Fitting a nanobody to ribosomal protein bL17

At the heart of this binding site lay a methionine, a greasy side chain near the end of a helix, just before the chain turned into a strand. It belonged to our target, bL17, a protein of the large subunit of the bacterial ribosome.

The target sequence was: MKKLNVNAAHRLSMMRGMAESIIMTEKIETTVAKAKFLRGFVEKIITTAKASGIHPRRQAARHIKSREAMAKLFKELGPRYKDRPGGYTRIIRLGSRQGDGAQICRIELVK

The starting binder, a nanobody of 113 residues, was: DVQLQASGGGSVQAGGSLRLSCVASQNLFDFNLMGWYRQVPGSQRERVALISQGSKNYAGSVEGRFTISRDNAKNSIYLQMNNLKPEDSAVYYCRALLDSYYWGQGTQVTVSS

Every structure and every change in binding described here was predicted by computation, not measured. Numbering is sequential along each chain rather than by an antibody scheme.

That methionine was Met24, and the binder's Leu33 and Leu50 rested against it. The binder's CDR1 and CDR3 loops covered the helix, CDR2 followed the target strand from Lys27 to Glu29, and the framework reached the target's Glu68. A script chose substitutions in the binder, and each candidate was built on and compared with the best design so far, which I call the working design.

1. This candidate had tyrosine in place of Phe29, which grazed the target's Arg97, and leucine in place of Gln53, which shared a backbone-to-backbone hydrogen bond with the target's Glu29. The pair was predicted to be about neutral for binding and was not kept. Tyr29 found no steady partner, while Leu53 preserved the bond, presumably because a main-chain bond needs no particular side chain.

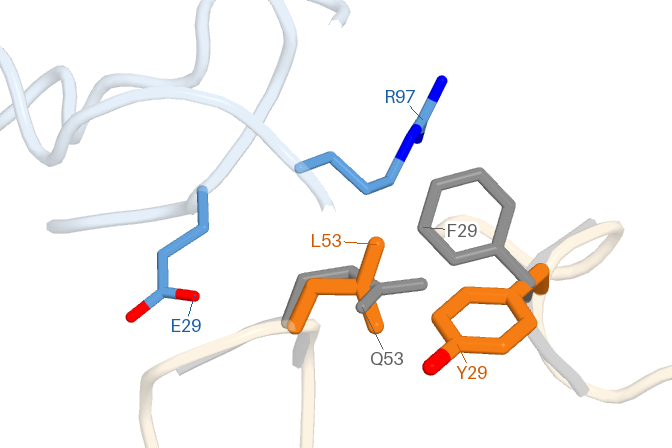
Tyrosine in place of Phe29 and leucine in place of Gln53, with old side chains gray, new ones orange, and the target's Glu29 and Arg97 blue. Dashes in these pictures mark polar contacts in a single prediction; the text goes by what most predictions agree on, which may be fewer bonds.

2. Leucine went in place of Ser55, a CDR2 residue that hydrogen-bonded to the backbone of the target's Thr25 and lay against its Lys27. When this was modeled, the complex was greatly destabilized, so serine stayed. No reliable binding pose emerged. I would infer that a bulky side chain fitted poorly so near the target's backbone.

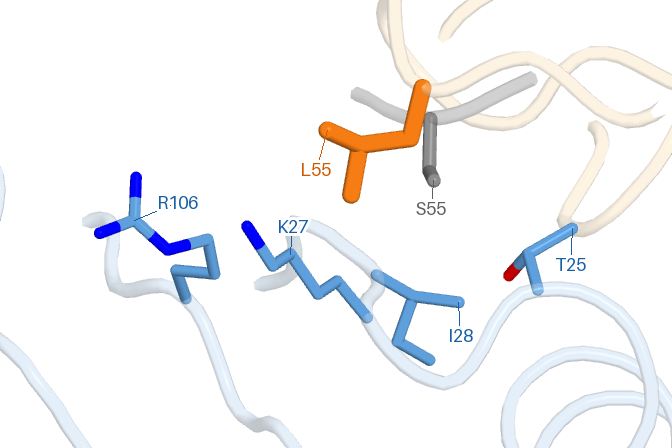
Leucine in place of Ser55, with the target's Thr25, Lys27, Ile28 and Arg106.

3. In CDR1, phenylalanine went in place of Leu33, which nestled against the target's Ser21 and Met24. This yielded a binder predicted to grip far less firmly, and it was dropped. It could not be placed on the target with confidence. Both side chains are hydrophobic, so the ring's size or shape was the likely trouble.

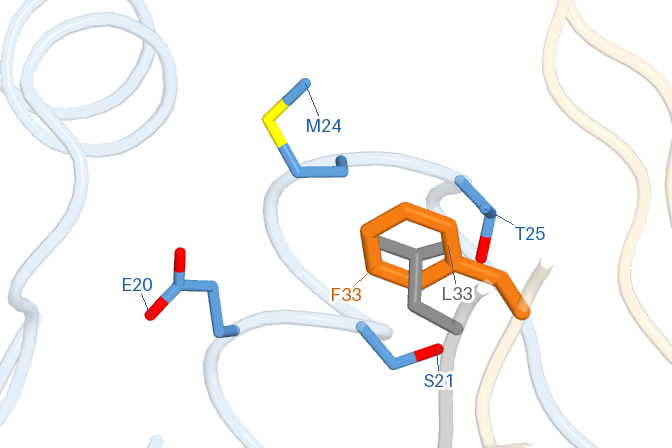
Phenylalanine in place of Leu33, with the target's Glu20, Ser21, Met24 and Thr25.

4. Next came tyrosine in place of Gln53, the backbone partner of the target's Glu29. Against the working design, its predicted binding was judged worse, and glutamine remained. Yet Tyr53 kept the bond and leaned on Glu29 as well, and the binder's Ser55 gained contact with the target's Thr25. These contacts did not explain the loss.

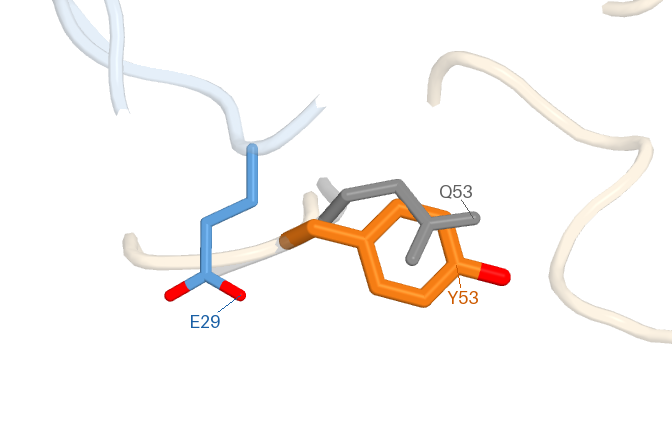
Tyrosine in place of Gln53, with the target's Glu29.

5. In CDR3, glutamine went in place of Asp99, which only brushed the target's Ser13. The substitution was predicted to be roughly neutral and was not adopted. Gln99 touched Ser13 just as lightly, although the binder's Ser55 lost its hydrogen bond to the target's Thr25. Charge probably mattered little at this fringe position.

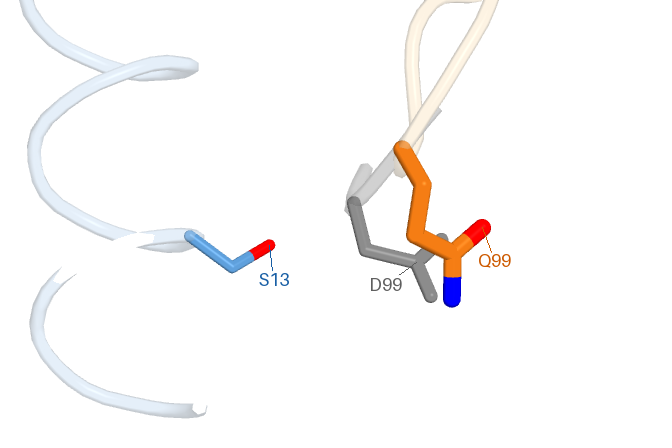
Glutamine in place of Asp99, with the target's Ser13.

6. This candidate put glutamate in place of Leu33, the neighbor of the target's Ser21 and Met24. The modeled complex was severely destabilized, and leucine was retained. There was no trustworthy pose to inspect, but burying a charge against methionine would likely cost the carboxylate its water while offering nothing in return.

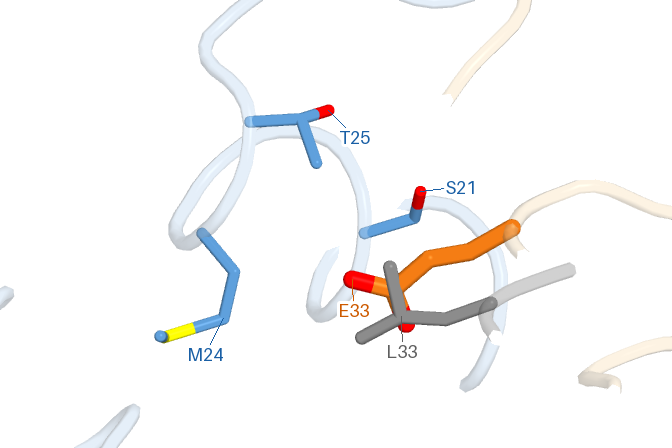
Glutamate in place of Leu33, with the target's Ser21, Met24 and Thr25.

7. Two CDR2 substitutions came together: asparagine in place of Gln53, whose backbone bonded to the target's Glu29, and threonine in place of Lys56, which had no lasting target contact. They yielded a binder expected to grip more firmly, and it became the working design. Asn53 only skimmed the target's Ile28 and Glu29, and Thr56 its Thr25. Elsewhere, the binder's Ser55 and Asn57 settled against the target's Thr25 and Met24, respectively, and framework Gln44 hydrogen-bonded to the target's Arg67. The loop may have seated more closely, but neither substitution could be credited alone.

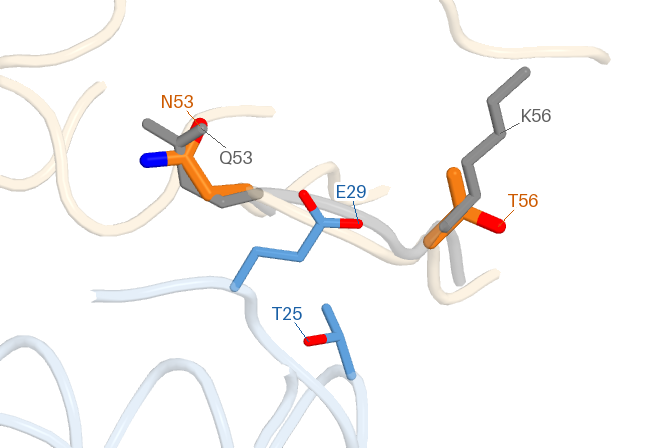
Asparagine in place of Gln53 and threonine in place of Lys56, with the target's Thr25 and Glu29.

8. Histidine went in place of Ser55, which now lay against the target's Thr25 and Lys27 while bonding to the Thr25 backbone. Its computed binding was judged far worse, and it was discarded. His55 met the target's Lys27, Ile28 and Arg106, but the hydrogen bond was gone, and the binder's Asn57 no longer rested on the target's Met24. Like leucine, the ring was probably too large for serine's niche.

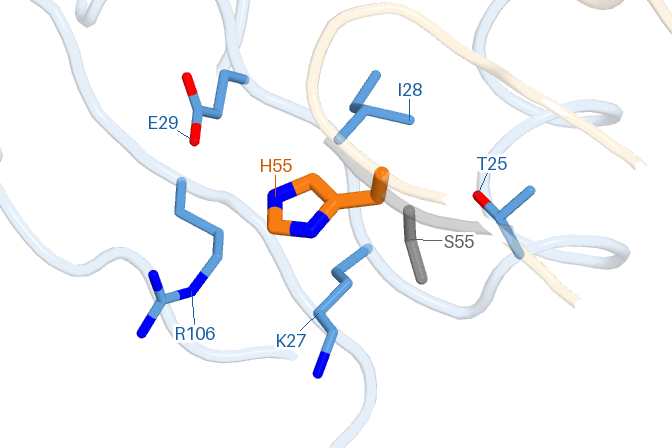
Histidine in place of Ser55, with the target's Thr25, Lys27, Ile28 and Arg106.

9. In CDR1, phenylalanine went in place of Asn32, which covered the target's Gly17 and Met18 and used its own backbone to bond to the target's Ser21. This was predicted to benefit binding and was carried forward. Phe32 kept those contacts and also reached the target's Met14, though the binder's Ser55 eased away from the target's Thr25. Glycine leaves a shallow hollow on a helix, and this one, flanked by methionines, plausibly suited a flat hydrophobic ring.

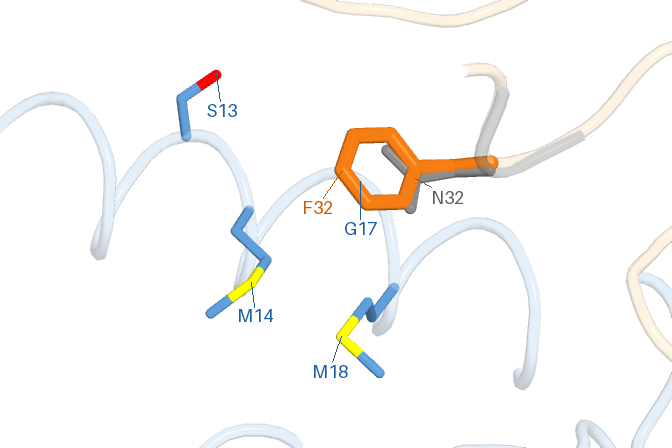
Phenylalanine in place of Asn32, with the target's Ser13, Met14, Gly17 and Met18.

10. Alanine went in place of Gly54, which had only a glancing contact with the target's Glu29. When this was modeled, the complex was stabilized, and alanine joined the working design. Ala54 lay against the target's Lys27 and Ile28, suggesting that its methyl group filled a small gap. The binder's Arg47, Asn53 and Ser55 gained close contact with the target's Glu68, Glu29 and Thr25, respectively, while Asn53 gave up a backbone-to-backbone bond with Glu29.

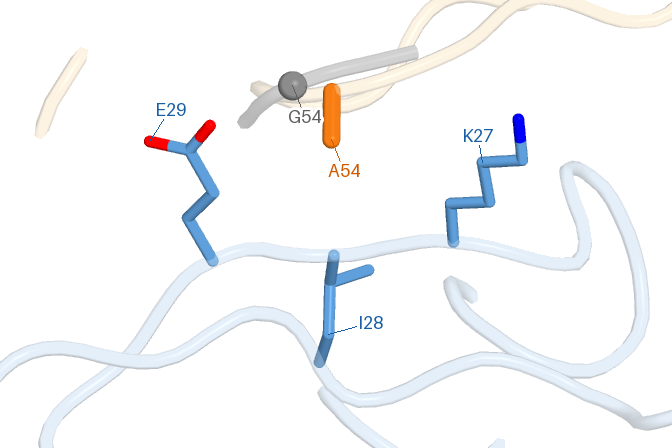
Alanine in place of Gly54, with the target's Lys27, Ile28 and Glu29.

11. This candidate had glutamine in place of Ser52, which sat against the target's Thr25 and hydrogen-bonded both to it and to the target backbone at Lys27. The resulting binder was predicted to hold on far less firmly and was set aside. It took a different pose, with Gln52 touching the target's Glu29 and bonding to its backbone. The longer side chain probably could not reproduce serine's short bridge between helix and strand.

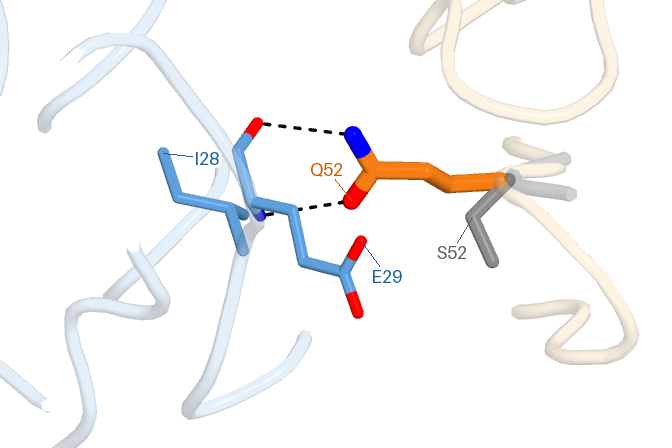
Glutamine in place of Ser52, with the old binder laid onto the new pose beside the target's Ile28 and Glu29.

12. Glycine went in place of both Ala54, which touched the target's Lys27 and Ile28, and Ser55, which engaged its Thr25 and Lys27. Predicted binding was judged about equivalent, so the working design stood. Gly54 made only faint contact, and several interactions lapsed, including the bond from the binder's Phe32 to the target's Ser21. However, the binder's Gly55 and Asn53 formed backbone-to-backbone bonds with the target's Lys27 and Glu29. A more flexible loop may have recovered through its main chain what it lost in side chains.

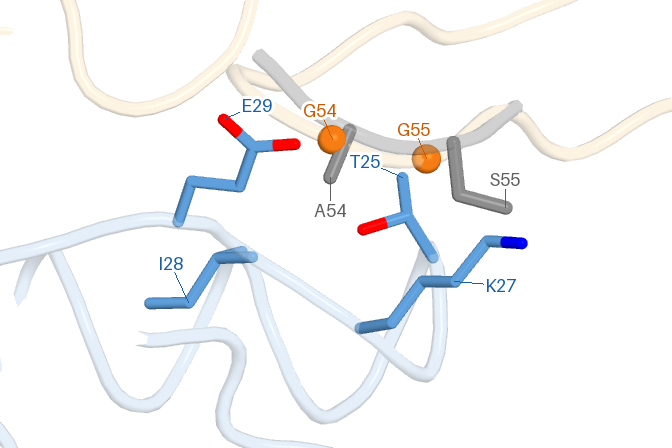
Glycine in place of Ala54 and Ser55, with the target's Thr25, Lys27, Ile28 and Glu29.

13. Lysine went in place of Asn53, which leaned on the target's Glu29 and hydrogen-bonded to its backbone. This was predicted to be highly detrimental to binding, and asparagine stayed. Despite the opposite charges, Lys53 scarcely reached Glu29 and made no salt bridge. The binder's Asn57 also lost close contact with the target's Met24 and Thr25, as did framework Arg47 with the target's Glu68. A short hydrogen-bonding side chain apparently served better than a long charged one.

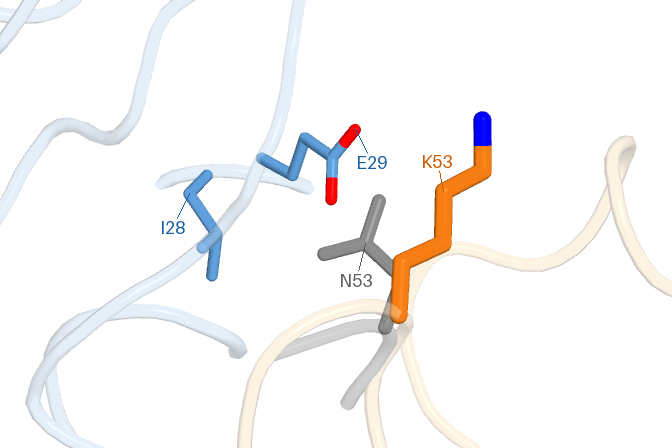
Lysine in place of Asn53, with the target's Ile28 and Glu29.

14. Asparagine returned in place of Phe32, whose ring spanned the target's Met14, Gly17 and Met18. The modeled complex was destabilized, and phenylalanine was kept. Asn32 held on to Gly17, Met18 and the bond to the target's Ser21 but missed Met14, and the binder's Arg47 no longer pressed on the target's Glu68. This reversal supported the idea that covering more of the hydrophobic patch helped.

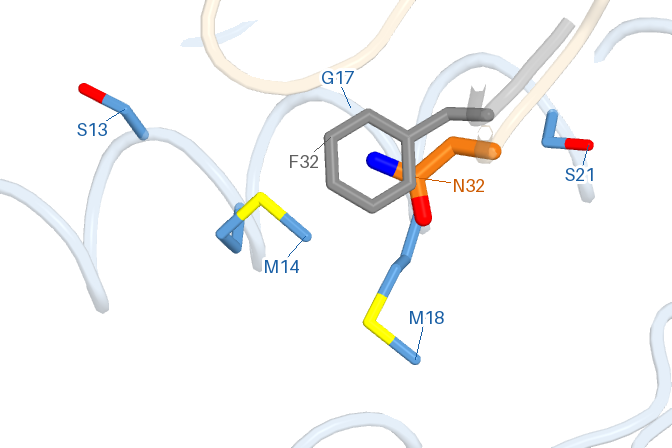
Asparagine in place of Phe32, with the target's Met14, Gly17, Met18 and Ser21.

15. This candidate combined leucine in place of Phe32, over that same patch, with tyrosine in place of Asn53, the partner of the target's Glu29. It was expected to grip far less firmly and was not kept. Leu32 reached the target's Gly17 and Met18 but not Met14, Tyr53 hardly met Glu29, and the binder's Tyr101 lost a hydrogen bond to the target backbone at Ser66. Both substitutions may have contributed, in shares that could not be separated.

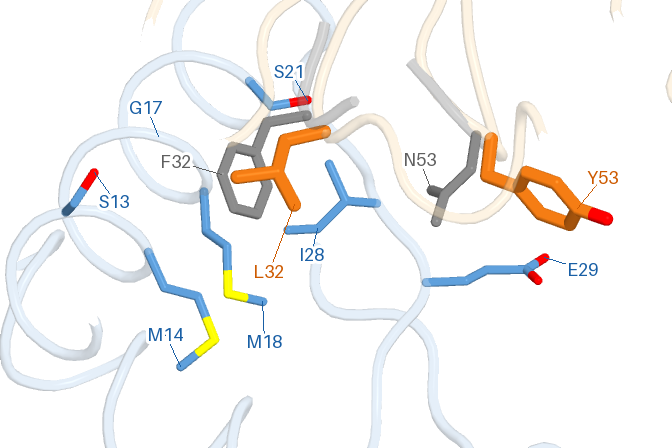
Leucine in place of Phe32 and tyrosine in place of Asn53, with the target's Met14, Gly17, Met18 and Glu29.

16. Phenylalanine went in place of Asn57, which rested on the target's Met24 and Thr25 and hydrogen-bonded to the Met24 backbone. Its computed binding was judged worse, so asparagine remained. Phe57 merely grazed Met24, although the binder's Arg47 now touched it. The binder's Arg95 lost a salt bridge to the target's Glu20, and Tyr101 its bond to the target's Ser66. This position seemed to need a polar partner for the methionine's backbone more than a greasy one for its side chain.

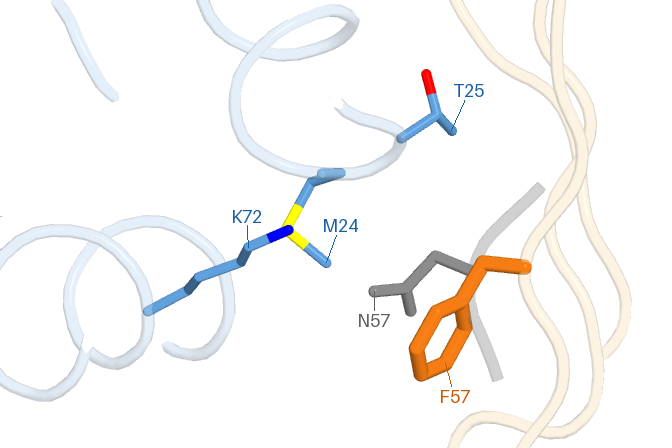
Phenylalanine in place of Asn57, with the target's Met24, Thr25 and Lys72.

17. In CDR3, isoleucine went in place of Arg95, which formed that salt bridge with the target's Glu20. The substitution was predicted to be about neutral and was not taken up. Ile95 had no consistent target contact, and the binder's Tyr101 lost its bond to the target's Ser66. The bridge may have been worth little, since pairing charges also means stripping water from them.

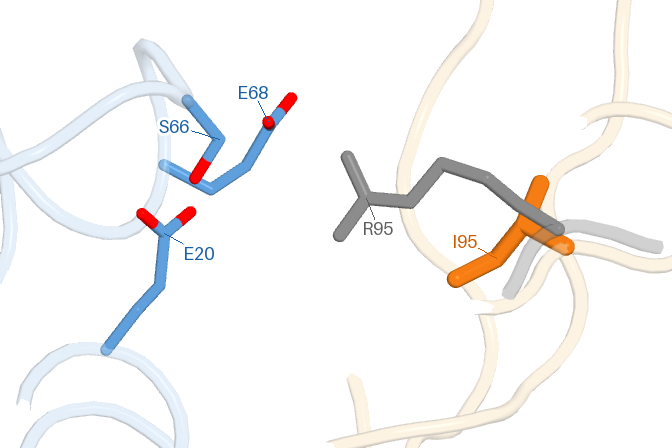
Isoleucine in place of Arg95, with the target's Glu20, Ser66 and Glu68.

The best design overall was candidate 10, with phenylalanine in place of Asn32, asparagine in place of Gln53, alanine in place of Gly54 and threonine in place of Lys56. It was predicted to bind far better than the starting nanobody, through a confidently modeled interface.

Its sequence was: DVQLQASGGGSVQAGGSLRLSCVASQNLFDFFLMGWYRQVPGSQRERVALISNASTNYAGSVEGRFTISRDNAKNSIYLQMNNLKPEDSAVYYCRALLDSYYWGQGTQVTVSS

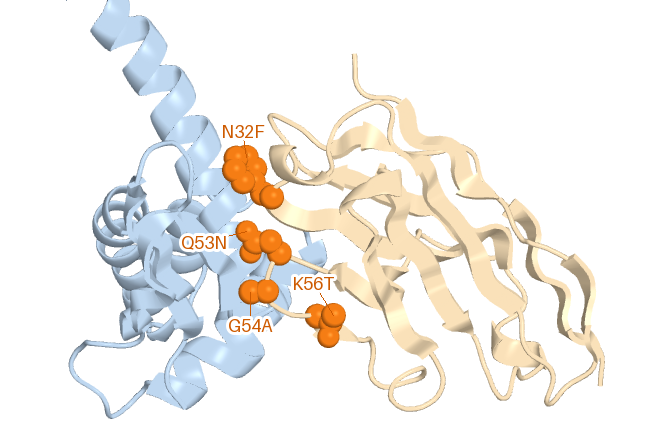
The whole final complex, with the target pale blue, the binder pale orange, and side chains that differ from the start as orange spheres.

So what did this target want from a binder? Along its helix, the predictions favored hydrophobic side chains of a particular shape: phenylalanine at binder position 32, across the target's Met14, Gly17 and Met18, and leucine at 33, against its Ser21 and Met24. The binder's Leu50, Leu97 and Tyr101 also lined the helix, and its framework met the target's Arg67 and Glu68, but those positions went untested.

Where the helix gave way to the strand, the predictions favored a CDR2 of small residues able to hydrogen-bond to the target's backbone: serine at 52 and 55 and asparagine at 53 and 57, with alanine filling in at 54. Paired glycines at 54 and 55 did about as well, and threonine at 56 was never tested alone. Binder positions 29, 95 and 99 tolerated the substitutions tried.

The predictions argued against a ring or a negative charge at 33, added bulk at 52 or 55, lysine or tyrosine at 53, and phenylalanine at 57. They favored placing the large hydrophobic group over the helix's glycine and keeping side chains short beside the strand.